Scientist: The starting design is a 93-residue minibinder against a peptidoglycan-binding protein from Xanthomonas.

The target is: DVWNSKADALGSAANYLKQNNWTSAVPWGQEVQLSAGFDYAQADLTIKKTVAEWQRLGVAPRKPIAPALAQQRASVLLPTGYRGPAFLVFDNFRSILRYNNSTAYALAVGLLADGYAGRAGVEQPWPKDDPPLNSTDQITELQQRLTDKGFDVGGIDGVLGAQTRQGIRAFQRIQQLPQDGYASTSLLARLRAA

The binder is: SISEENKKLIEEIIGLLPKYSKKESGQIIILAAAIMFLKDKKKQKKMLKKLLKALKNGDIDLEKLFKELRKEMNEEEKKKADEYEYKFDQFKN

Modelled complex:
Amino acid sequence: DVWNSKADALGSAANYLKQNNWTSAVPWGQEVQLSAGFDYAQADLTIKKTVAEWQRLGVAPRKPIAPALAQQRASVLLPTGYRGPAFLVFDNFRSILRYNNSTAYALAVGLLADGYAGRAGVEQPWPKDDPPLNSTDQITELQQRLTDKGFDVGGIDGVLGAQTRQGIRAFQRIQQLPQDGYASTSLLARLRAA
Amino acid sequence: SISEENKKLIEEIIGLLPKYSKKESGQIIILAAAIMFLKDKKKQKKMLKKLLKALKNGDIDLEKLFKELRKEMNEEEKKKADEYEYKFDQFKN
Repeated sequence: DVWNSKADALGSAANYLKQNNWTSAVPWGQEVQLSAGFDYAQADLTIKKTVAEWQRLGVAPRKPIAPALAQQRASVLLPTGYRGPAFLVFDNFRSILRYNNSTAYALAVGLLADGYAGRAGVEQPWPKDDPPLNSTDQITELQQRLTDKGFDVGGIDGVLGAQTRQGIRAFQRIQQLPQDGYASTSLLARLRAA
Repeated sequence: SISEENKKLIEEIIGLLPKYSKKESGQIIILAAAIMFLKDKKKQKKMLKKLLKALKNGDIDLEKLFKELRKEMNEEEKKKADEYEYKFDQFKN
């Protein structure tokens, strides 16, 4: 029975589907729109605010969020930066990340759970011209180049952690770019040229 | 909405994930999620059955299955499939 809560990483995905997003009152998250003045530095999994607080900060759900969820803690996620879709994600999403620290994986699990429940998928198109970095070599190079330029990334380990995202934002600030923390092909190209 | 038969197919697919690596399981999940964008429930069933059969046989060509999925899609669905193919490539690493 793959729905057992004690199963490995694959059991964590199955457990998520069973306990949290099949017919669960607390979903993994949902797609949102961000206001023109939204502070992209706030779009990070380490920043947790209630749904009500996020709404006051310019996070507009694409579908109504149940009033019972207003005090639920959530984070804003920009998996492909400020030009792509935005998501408001709950603690269940973080549980998936804890097992497999891949935003793409966690989103796929959430979207599969939505499909299982009969809910619509992502409405906003994803940008195609600035993909995220997707190899350990690229991420390691990003971390090394940021470190060489004096930005703190927390180490050169090939993992896009919170300190690496902070280093990216610091570089983006100097470059007068939106501080979305997005580790992309264009960001790496800019680092190579700087 | 989703049919009860298709829900059971998804459950069987998830049940086979422990046989596969984390990387492979991620790709399988991404493909399964992409199949859920098919609005035609009969086409959805067809693709879920193909995925399930491939997983049971252990002879998985996920890129081939994704291409077959695109053949079943209308233009709106194909635009969204580009997003999933993009994510699929990112998960390979």

How does it sit?

Colleague: Every structure and binding effect here is computed rather than measured. Binder Ile2, Lys7, Ile10 and Glu11 gather around target Tyr116. The binder's second helix lies against the target helix carrying Tyr105, Ala108 and Leu112, while its fifth helix reaches the target loop around Trp126.

Scientist: Binder Ile2, in the opening loop, rests on target Tyr116. True or false: I2E would cost the binder some binding.

Colleague: True, a large loss is predicted. The mutant has no reliable placement on the target, perhaps because a charged carboxylate is a poor substitute for hydrocarbon against an aromatic ring. Ile2 stays.

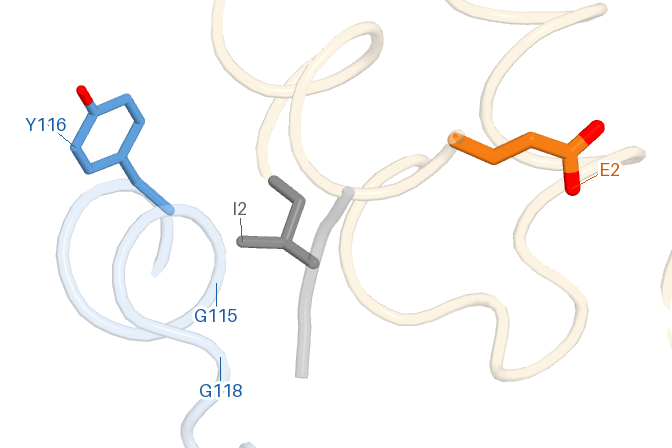
I2E is overlaid on the earlier pose near target Gly115, Tyr116 and Gly118, with the old side chain gray, the new one orange and target residues blue. Throughout, dashed lines are the polar contacts of just the one model drawn; the description keeps to bonds found in a majority of the models.

Scientist: Glu11, in the binder's first helix, touches and hydrogen-bonds to target Tyr116. Does E11F impair binding?

Colleague: Yes, predicted binding is severely impaired, and no convincing complex forms. Phenylalanine cannot make that hydrogen bond, and its ring may be too bulky here. The starting design stands.

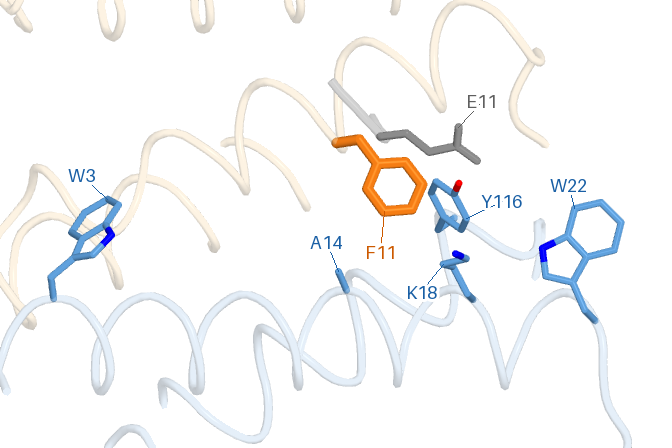
E11F is shown with target Trp3, Ala14, Lys18, Trp22 and Tyr116.

Scientist: Phe37, in the binder's second helix, lies against target Gly121. Could F37L weaken the interaction?

Colleague: Unlikely; it is predicted to strengthen it greatly. Leu37 meets target Ala120, and binder Ile14, Ile29 and Met36 all gain contact with target Leu112, although some packing against target Leu10 and Tyr116 goes. The smaller hydrophobic side chain may let the helix settle more snugly. This becomes the best design so far.

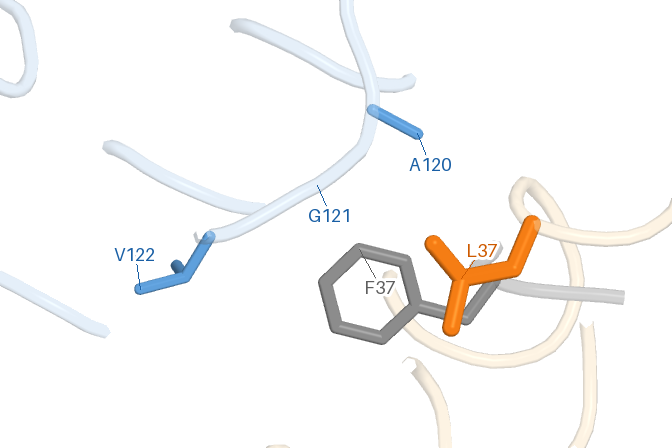
F37L is shown beside target Ala120, Gly121 and Val122.

Scientist: Binder Pro18 touches target Leu10, binder Ile29 sits among target Tyr105, Ala108, Val109 and Leu112, and binder Tyr86 meets target Trp126 and Lys128. Is P18W+I29F+Y86L predicted to be the better binder?

Colleague: No, it is predicted to be far worse, with no dependable binding position. A ring at position 29 could crowd the target helix, but the three substitutions cannot be judged separately. None is kept.

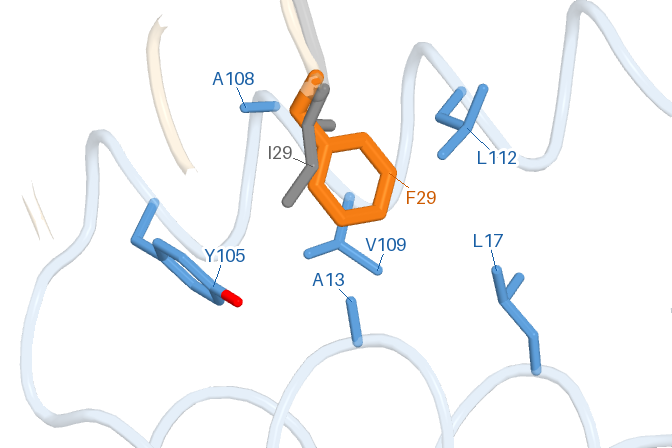
I29F is overlaid on the earlier pose among target Tyr105, Ala108, Val109 and Leu112.

Scientist: Back to binder Ile2, against target Tyr116. True or false: I2L would cost some binding.

Colleague: True, and the predicted loss is large. Leu2 still touches Tyr116, but the binder shifts. Its Ile14 and Met36 leave target Leu112 and its Ala33 leaves target Leu111, while its Ala32 and Tyr86 gain contacts. Isoleucine's shape may matter as well as its hydrophobicity, and it stays.

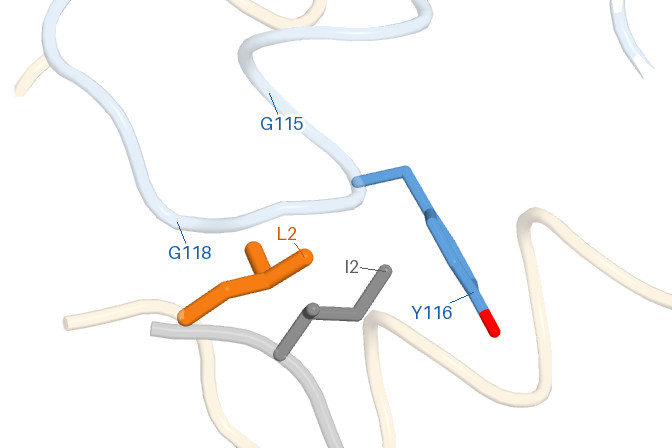
I2L is shown near target Gly115, Tyr116 and Gly118.

Scientist: Binder Ser1 grazes target Gly118, binder Ile14 nestles among target Ala14, Leu17, Trp22 and Leu112, and binder Pro18 meets target Leu10. Does S1T+I14Y+P18E impair binding?

Colleague: Yes, modelled binding falls sharply, and the mutant is dropped. Its placement is too uncertain to read contacts from. Tyrosine may overfill the space at position 14, or glutamate may sit poorly beside a leucine.

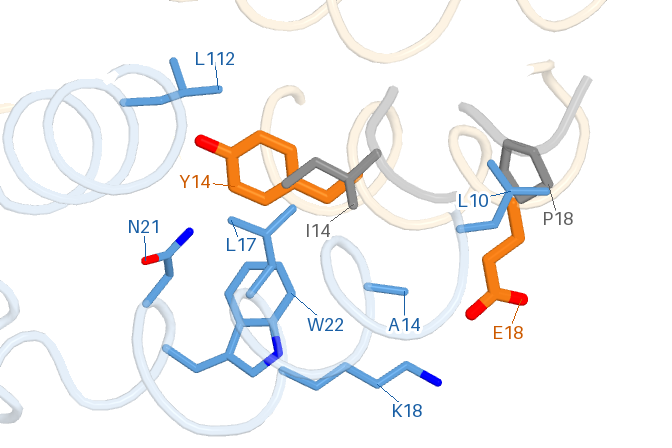
I14Y+P18E is shown with target Leu10, Ala14, Leu17, Trp22 and Leu112.

Scientist: Binder Glu11 hydrogen-bonds to target Tyr116, binder Leu37 touches target Ala120, and binder Tyr86 lies against target Trp126 and Lys128. Could E11R+L37I+Y86F weaken the interaction?

Colleague: Yes, it is expected to weaken it greatly, and no clear binding arrangement emerges. The reversed charge, altered branching or missing hydroxyl could each contribute. The best design so far still carries only F37L.

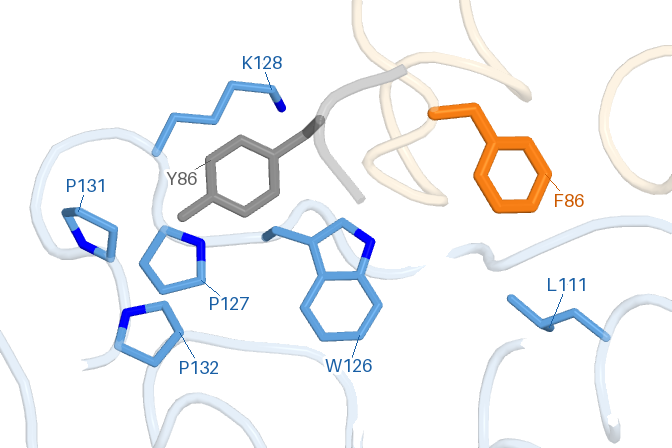
Y86F is overlaid on the earlier pose near target Trp126, Lys128, Pro131 and Pro132.

Scientist: Binder Ala33 sits against target Leu111 and Leu112, with binder Ile14 in its hydrophobic cluster and Pro18 on target Leu10. Is I14Y+P18E+A33V predicted to bind better?

Colleague: No, it is predicted to be much worse, without a trustworthy fit, and is set aside. Both mutants containing I14Y+P18E fare badly, which casts suspicion on that pair, though valine could also crowd position 33.

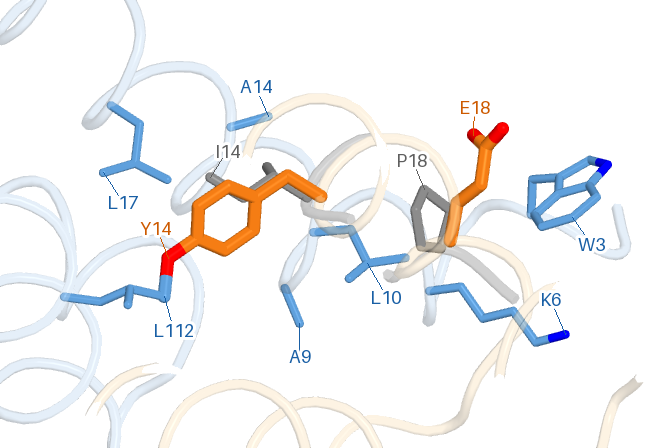
I14Y+P18E is shown with target Trp3, Leu10, Ala14, Leu17 and Leu112.

Scientist: Binder Met36 contacts target Leu112 and Gly115, and binder Leu37 contacts target Ala120. Met47, in the binder's third helix, has no consistent target partner. True or false: M36Q+L37N+M47A would cost some binding.

Colleague: True, predicted binding drops steeply, and the binder cannot be placed with confidence. Amides probably suit this nonpolar patch poorly, and M47A might disturb the binder's own packing. None carries forward.

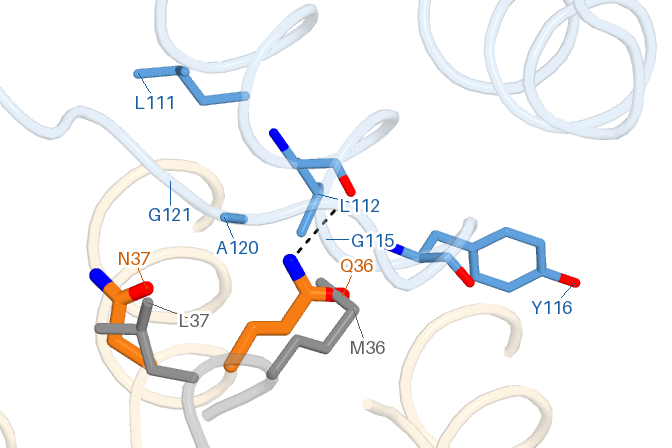
M36Q+L37N is shown with target Leu111, Leu112, Gly115 and Ala120.

Scientist: Take binder Leu37 alone, on target Ala120. Does L37Q impair binding?

Colleague: Yes, heavily, by prediction. Gln37 only brushes target Gly121 and Val122. Despite some new contacts elsewhere, binder Met36 loses target Leu112, and binder Glu83 loses a hydrogen bond to the backbone of target Trp126. The site seems to prefer a moderately sized hydrophobic residue, so leucine remains.

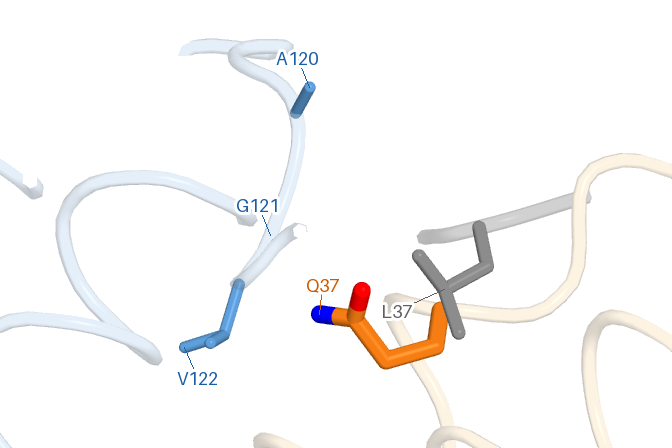
L37Q is shown beside target Ala120, Gly121 and Val122.

Scientist: Glu83, in the binder's fifth helix, touches target Pro125 and Trp126, hydrogen-bonds to Trp126 and forms a salt bridge with target Lys128. Binder Glu11 still bonds to target Tyr116, and binder Ile14 fills its cluster. Could E11G+I14V+E83N weaken the interaction?

Colleague: Unlikely; the prediction is stronger binding. Asn83 gives up the salt bridge but hydrogen-bonds to the backbone of target Val122, keeping its packing and its own backbone bond with Trp126. Binder Gly11 and Val14 make only light contact. The short amide may fit the target loop better, though no single substitution can take the credit. All three enter the best design so far.

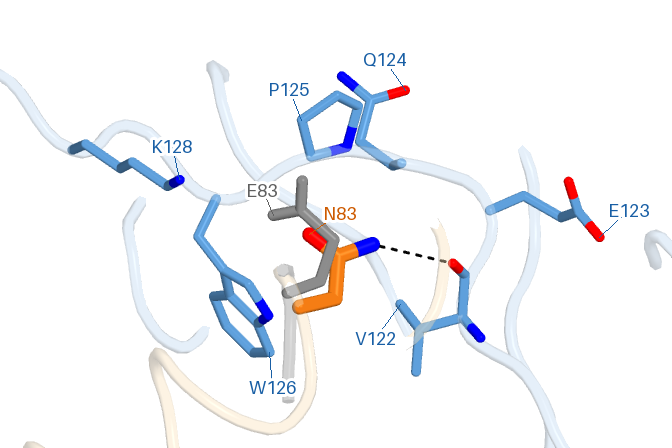
E83N is shown along target Val122, Gln124, Pro125, Trp126 and Lys128.

Scientist: Gly26, in the binder's second helix, just skims target Tyr105 and Ala108. Is G26A predicted to be the better binder?

Colleague: No, it is predicted to be far worse. Ala26 presses against Tyr105, while binder Phe91 loses target Ala108. Even a methyl group may hold the surfaces apart, although those small contact changes hardly explain so large a drop. Glycine stays.

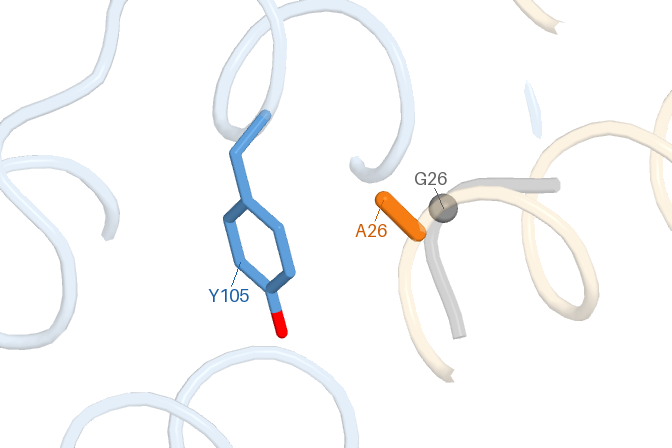
G26A is shown next to target Tyr105.

Scientist: Lys87, in the binder's fifth helix, leans on target Trp126. True or false: K87L would cost some binding.

Colleague: False; it gains predicted binding. Leu87 keeps Trp126 and adds target Ala104 and Leu107, and binder Gln90 also reaches Ala104. Leucine probably fills the nonpolar space between the target's helix and loop without burying a charge. K87L is carried forward.

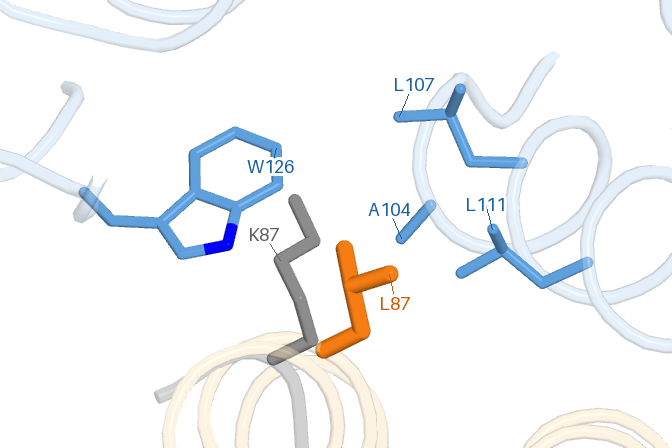
K87L is shown among target Ala104, Leu107, Leu111 and Trp126.

Scientist: With binder Gln90 now on target Ala104, does Q90S impair binding?

Colleague: No; predicted binding is left about the same. Ser90 scarcely reaches Ala104, and binder Tyr86 regains target Lys128. The glutamine's contact seems dispensable, but with no clear gain, Gln90 is retained.

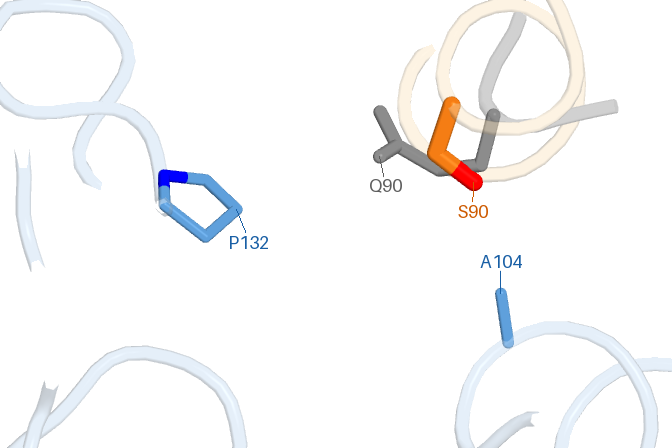
Q90S is shown with target Ala104 and Pro132.

Scientist: Binder Pro18 now has no regular target contact. Binder Tyr84 rests on target Leu111 and Gly121, and binder Tyr86 on target Trp126. Could P18N+Y84N+Y86L weaken the interaction?

Colleague: Yes, it is expected to weaken it. Asn18 touches target Leu10 and Leu86 touches target Trp126 and Pro132, but Asn84 makes no lasting contact. Binder Asn83 also loses its hydrogen bonds to target Val122 and Trp126, and new salt bridges nearby apparently do not compensate. Removing the ring at position 84 may loosen the hold on the loop, though that change is not isolated. The mutant is not kept.

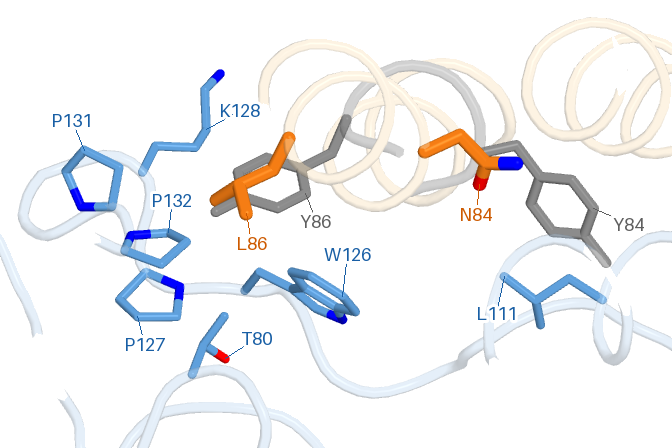
Y84N+Y86L is shown with target Leu111, Trp126, Lys128 and Pro132.

Scientist: Which design comes out best overall?

Colleague: The one carrying E11G+I14V+F37L+E83N+K87L. It is predicted to bind far better than the start, with a confidently modelled interface.

Its sequence is: SISEENKKLIGEIVGLLPKYSKKESGQIIILAAAIMLLKDKKKQKKMLKKLLKALKNGDIDLEKLFKELRKEMNEEEKKKADNYEYLFDQFKN

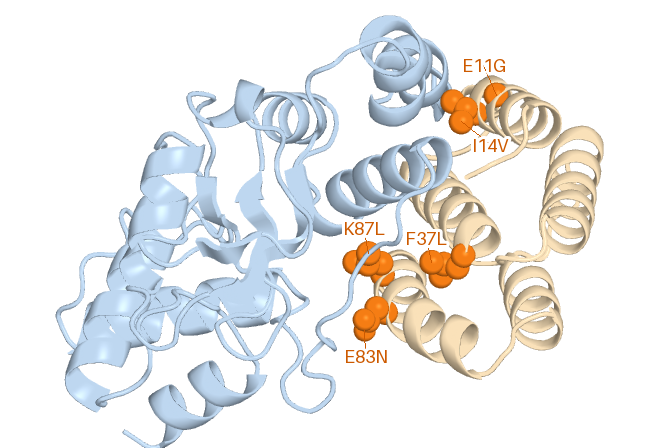
The final complex is shown with the target pale blue, the binder pale orange and side chains that differ from the start as orange spheres.

Scientist: So what does this target want from a binder?

Colleague: The predictions favor closely fitted hydrophobic side chains along the target helix from Ala104 to Tyr116. Binder Ile29, Ile30, Ala33 and Met36 cover its middle, Phe91 meets one end, and Ile2, Lys7 and Ile10 surround the tyrosine at the other. Single substitutions favor isoleucine at binder position 2, glycine at 26 and leucine at 37 and 87, while 90 tolerates serine.

At the target loop, the favored design has binder Asn83 bonding to the backbone of target Val122 and Gln124, with binder Tyr84 and Tyr86 packed alongside. Support for those choices, and for small residues at binder positions 11 and 14, comes from combined substitutions.

The predictions argue against phenylalanine at 11 or 37, a polar amide at 37, added bulk at 26, and glutamate or even leucine at 2. Side-chain size and shape appear to matter here as much as hydrophobicity.